Mutating a minibinder against MntR

Target, the transcriptional regulator MntR from Lentisphaerota: MNIINSDSIDNLSIVLQEYLETINTLCQYHDDDHAHTKQIAEAMNVSMPSVVDALISLSKYKLINYRARYPVTLTPQGKEIAKTLAARQRQLYDFFCNVLSLDKAYSEEIACKLEHIVDEKLRNRISEFNSFLKKEKDAPNLINRFKKNYESL

Starting binder, 92 residues: SKEKVMKLVGLVDKAKKDAAEALKKAGEPMDPDSIRAESGEQLKKFGMTAEEVYEFFKKFAEEEDDLELKRLIRIKKGQAKRMIKAQEKAKQ

The site was mostly helical, with aromatic Y29 and Y93, acidic E42 and E108, and basic R90 and K104 among the target's residues. The binder faced it mainly through helix 4. All structures and outcomes here were model predictions, not experimental results.

The first mutant changed D to E at position 13 and A to V at position 80, neither of which steadily touched the target. Relative to the starting sequence, the predicted interaction was weaker. The new residues also made no steady contact, and binder R71 gained a salt bridge to target E18, so the contacts did not explain the decline.

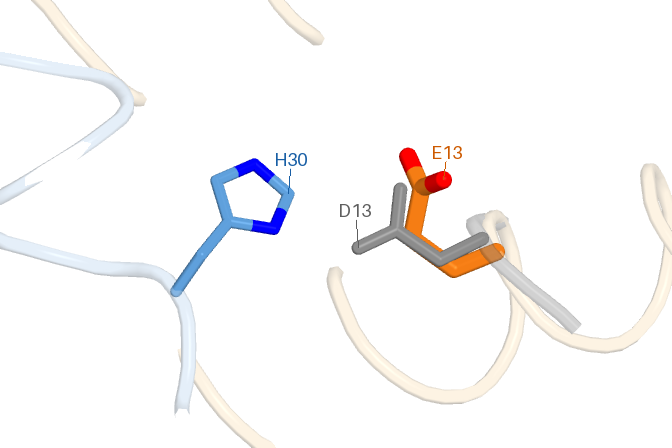
D to E at position 13 near target H30, with the old side chain gray, the new one orange and target residues blue. Dashes in these pictures mark polar contacts in a single prediction; the text follows the consensus of the predictions, so the two can differ.

Next came R to M at position 82 in helix 4. The arginine had bonded to the backbone and carboxylate of target E42 and rested against N45. Predicted binding was much lower. No reliable pose emerged, probably because methionine offers neither the charge nor the hydrogen-bond donors.

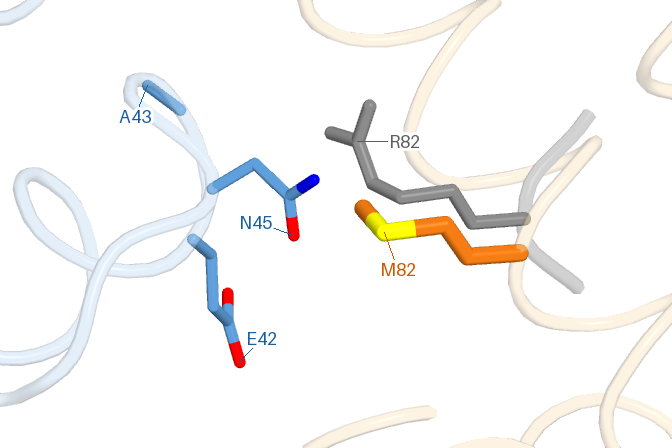
R to M at position 82, with target E42, A43 and N45.

L to Q at position 67 was paired with R to E at position 82. The leucine had nestled against target R90, Y93 and E108. This mutant was modelled as a severely compromised binder, with uncertain placement. Lost hydrophobic packing and an acid facing target E42 were both plausible causes.

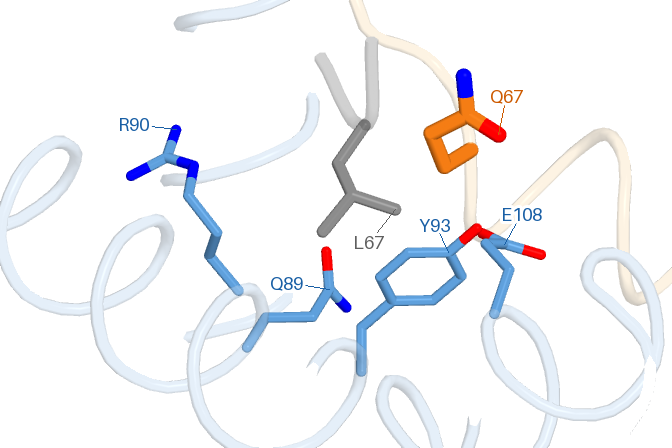
L to Q at position 67, overlaid on the parent pose, with target Q89, R90, Y93 and E108.

R to M at position 74 replaced a helix 4 residue that had formed a salt bridge with target E108 and touched C112. The predicted interaction was far weaker than the parent's. Methionine only grazed E108, and the bridge from binder D65 to target K104 vanished, suggesting that the arginine's charge anchored this region.

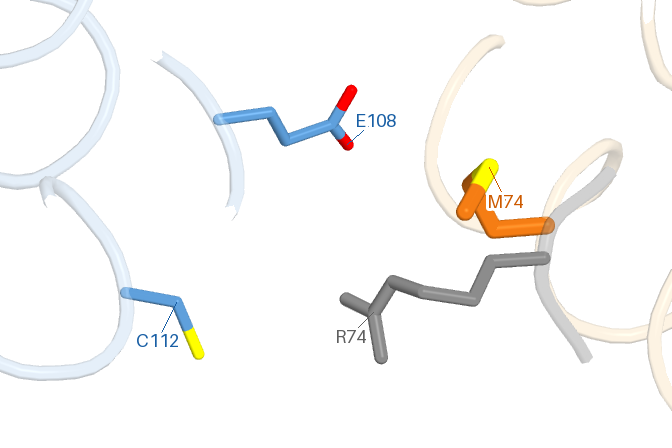
R to M at position 74, with target E108 and C112.

D to E at position 13 returned alongside E to D at position 68, where the glutamate had hydrogen-bonded to target Q28. Computed binding fell sharply, and the model could not settle on a pose. A shorter acid might have missed Q28, but the two mutations could not be separated.

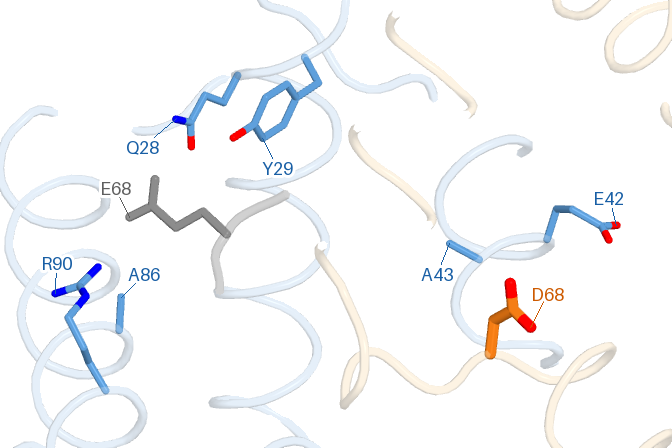
E to D at position 68, overlaid on the parent pose, with target Q28, Y29 and R90.

L to H at position 69 altered a helix 4 residue that lay against target Y29. The mutant was predicted to be a much poorer binder. It had no dependable pose, perhaps because polar histidine was a poor substitute for leucine against the ring.

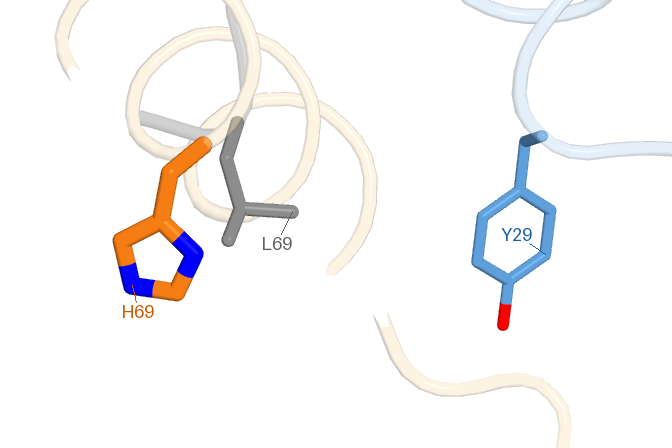
L to H at position 69, with target Y29.

P to Q at position 32 changed a helix 2 residue with no lasting target contact. Relative to the parent sequence, the predicted interaction was stronger. Glutamine hydrogen-bonded to the backbone of target V46, which proline cannot do, and this apparently outweighed losing the bridge from binder K16 to target E42. This mutant became the parent sequence.

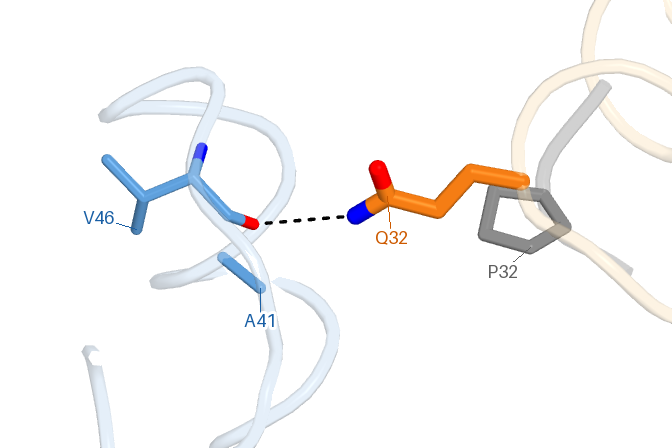
P to Q at position 32, with target A41 and V46.

The next mutant combined E to N at position 64, L to I at position 72 and R to F at position 74. Binder E64 had brushed target K104, L72 had contacted T25 and Y29, and R74 had bridged to E108. Predicted binding was far lower, with no trustworthy pose. Losing the charge at 74 again was a likely contributor, though not an isolated one.

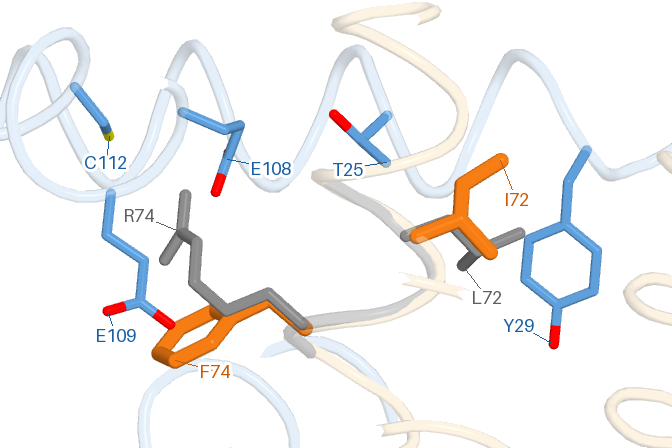
R to F at position 74 and L to I at position 72, overlaid on the parent pose, with target T25, Y29 and E108.

E to S at position 68 removed an acid that, in this parent, only skimmed target T25 and Q28. The mutant was modelled as a compromised binder. Serine barely reached Q28, while binder Q32 lost its bond to target V46 and L67 lost contact with E108. The cost may have come from these wider shifts.

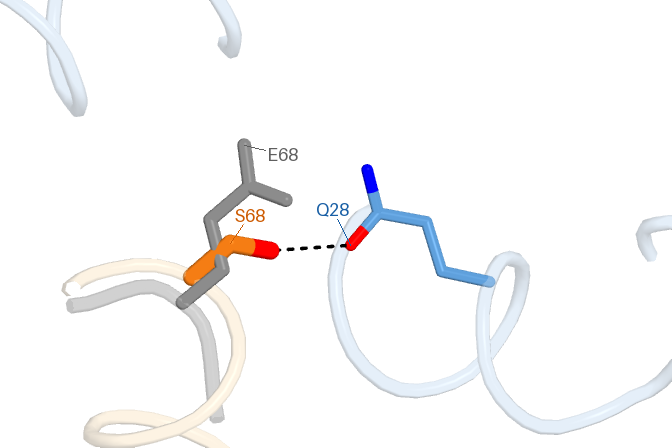
E to S at position 68, with target Q28.

E to D at position 68 was then tried alone on the same lightly engaged glutamate. The predicted interaction was neither stronger nor weaker, and the parent was kept. Aspartate formed a salt bridge with target R90, possibly offset by packing lost at binder K70 and R74. The shorter acid was thus tolerated in this background.

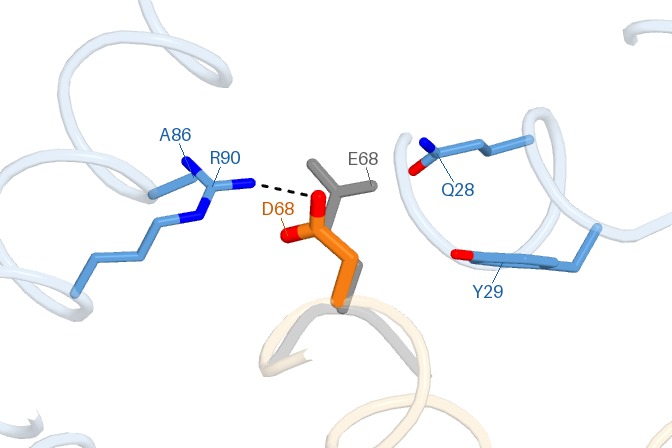
E to D at position 68, with target Q28, Y29, A86 and R90.

K to Y at position 70 replaced a helix 4 lysine that had lain along target Y93, K104 and E108 and bonded to the K104 backbone. Computed binding was lower. Tyrosine retained only the E108 contact, suggesting that a rigid ring fitted less well than a flexible chain.

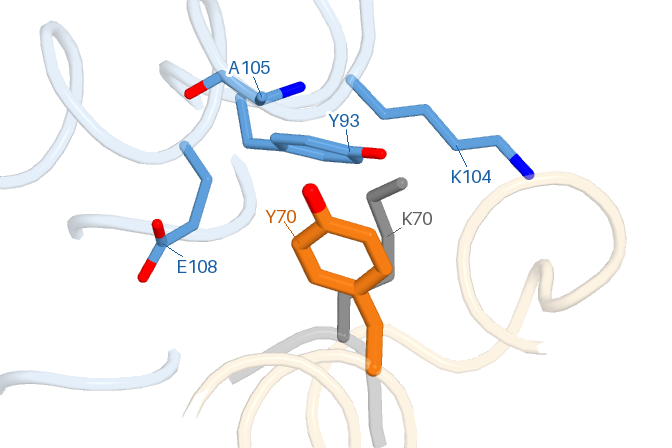
K to Y at position 70, with target Y93, K104, A105 and E108.

L to K at position 67, E to D at position 68 and Q to K at position 79 came together. Binder L67 had sat among target Q89, R90, Y93 and E108, E68 had skimmed T25 and Q28, and Q79 had touched E42. The model predicted a badly compromised binder and gave no firm pose. With D68 tolerated alone, suspicion fell on the lysines, particularly the one placed beside target R90.

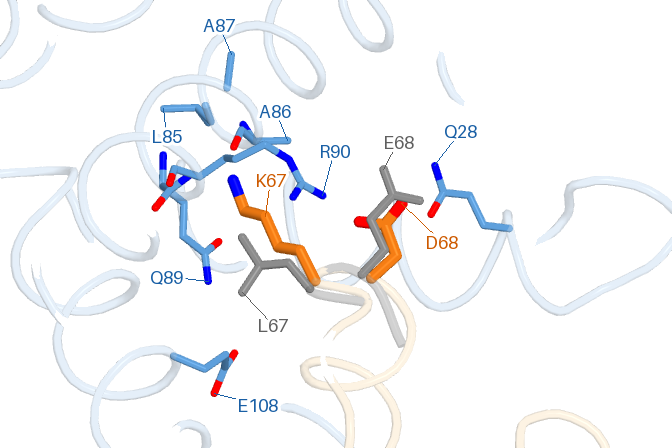
L to K at position 67 and E to D at position 68, overlaid on the parent pose, with target Q28, Q89, R90 and E108.

K to Q at position 70, the lysine along target Y93, K104 and E108, was paired with K to Y at position 76, which had hydrogen-bonded to target Y29. The predicted interaction was stronger than the parent's. Q70 stayed against K104 and E108, Y76 grazed H30, and binder K2 and R71 gained packing on target Y29 and T25. Removing a positive charge near K104 may have helped, though neither mutation was isolated. Both were carried forward.

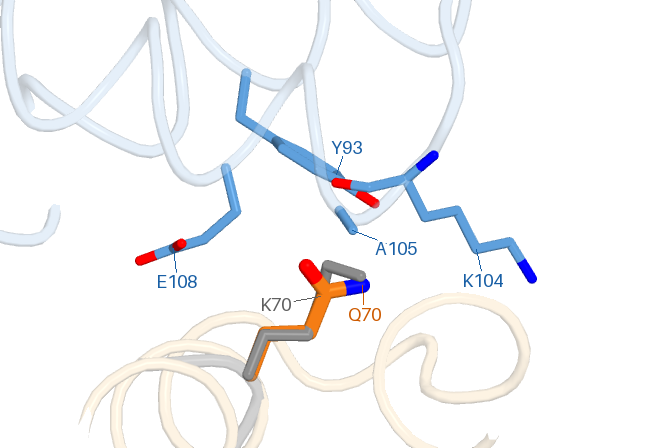
K to Q at position 70, with target Y93, K104, A105 and E108.

Q to P at position 32 was combined with L to I at position 69. The glutamine had bonded to target V46, and the leucine had rested on Y29 and bonded to it through the backbone. Predicted binding dropped. Isoleucine still touched Y29, but both hydrogen bonds disappeared, consistent with the earlier benefit of Q32.

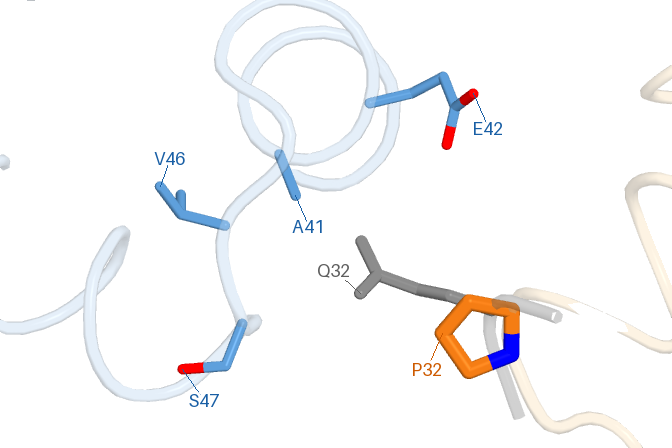
Q to P at position 32, with target A41, E42, V46 and S47.

Another mutant carried Q to Y at position 32, E to K at position 62 and D to M at position 66. Binder Q32 had bonded to target V46, E62 had sat against the like-charged D103, and D66 had brushed Y29. It was modelled as a far poorer binder, without a credible pose. Any benefit from reversing the charge near D103 did not show, and the cause remained unresolved.

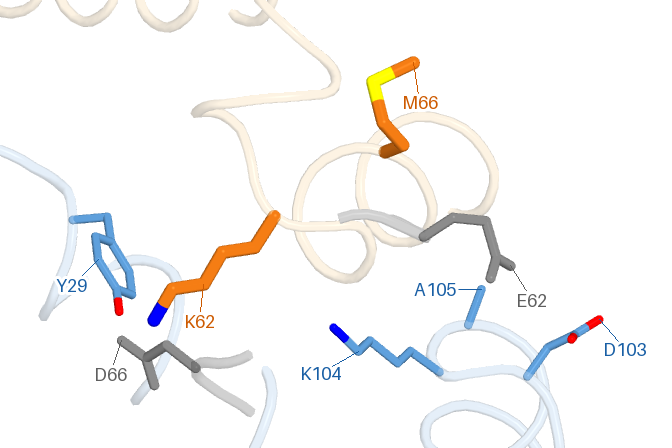
E to K at position 62 and D to M at position 66, overlaid on the parent pose, with target Y29, D103 and K104.

R to S at position 36 accompanied R to Y at position 74. Binder R36 had engaged target E42 and N45, and R74 had bridged to E108. The predicted interaction was much weaker than the parent's. Serine made no steady contact, tyrosine scarcely met E108, and binder R82 lost its bridge to target E42. Both acidic patches had probably lost important partners.

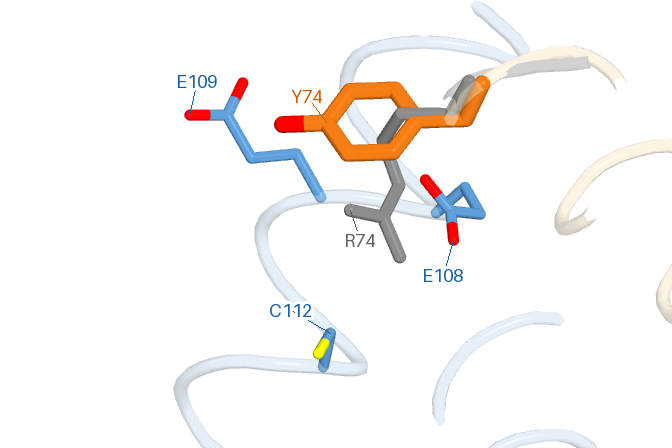
R to Y at position 74, with target E108, E109 and C112.

K to R at position 16, E to D at position 68 and G to N at position 78 followed. Binder K16 had barely reached target E42, E68 had bonded to Q28, and G78 had no steady contact. Computed binding was higher. R16 bridged to E42, D68 lay against Y29, and N78 stayed out of contact. Binder Q70 also gained a hydrogen bond to target Y93, and E62 bonded to the K104 and A105 backbone. Arginine's reach may have helped, but the credit could not be divided. All three mutations entered the parent sequence.

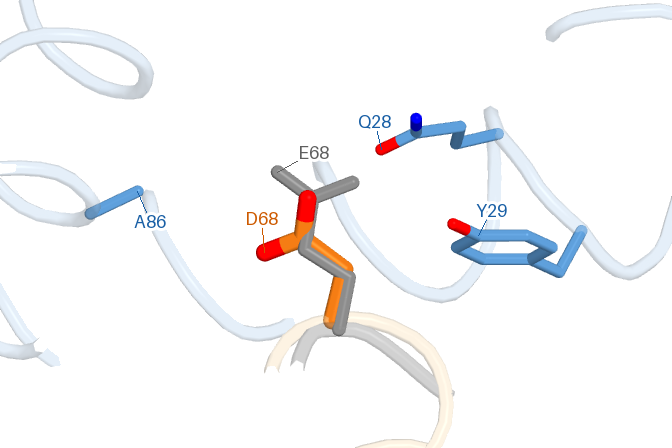
E to D at position 68, with target Q28, Y29 and A86.

R to F at position 16, which had bridged to target E42, was paired with E to Y at position 63, which had grazed K104. The mutant was predicted to bind about as well as the parent, which was retained. F16 lay against target K38 and E42, and the Y63 backbone bonded to K104, while binder E62 lost its bond there. The bridge at 16 therefore seemed replaceable.

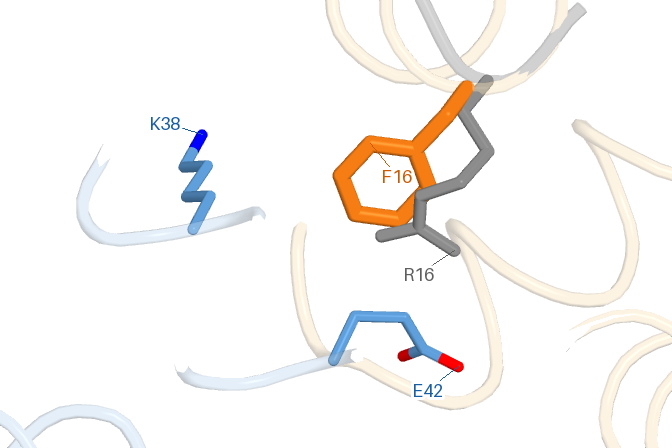
R to F at position 16, with target K38 and E42.

The best design carried R16, Q32, D68, Q70, Y76 and N78. It was predicted to bind far better than the start, with a confidently modelled interface.

Its sequence: SKEKVMKLVGLVDKARKDAAEALKKAGEPMDQDSIRAESGEQLKKFGMTAEEVYEFFKKFAEEEDDLDLQRLIRIYKNQAKRMIKAQEKAKQ

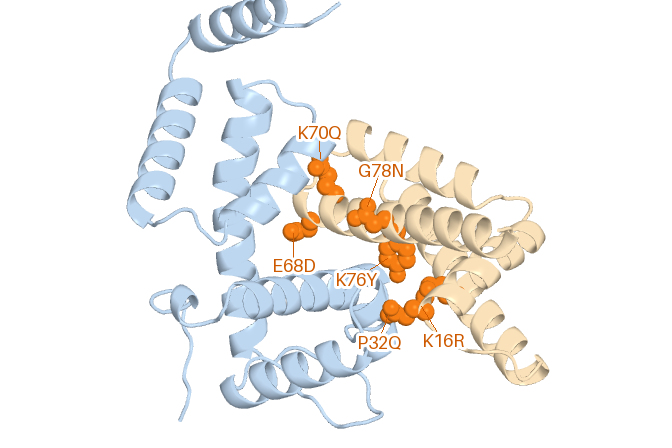
The final complex, with the target pale blue, the binder pale orange and side chains differing from the start as orange spheres.

Overall, the predictions favored arginines facing the target's acids: binder R74 at E108, and R82 at E42 and N45, with R36 supported less directly. They favored leucine at 69 against target Y29 and, on evidence from combined mutations, at 67 beside Y93 and at 72 beside T25 and Y29. Glutamine suited position 32, where it reached the target V46 backbone. Position 68 preferred either acid to serine, and position 70 accepted a flexible polar chain better than tyrosine. The changes to avoid were uncharged residues at 74, loss of the arginine at 82, polar residues at 67 or 69, and proline at 32.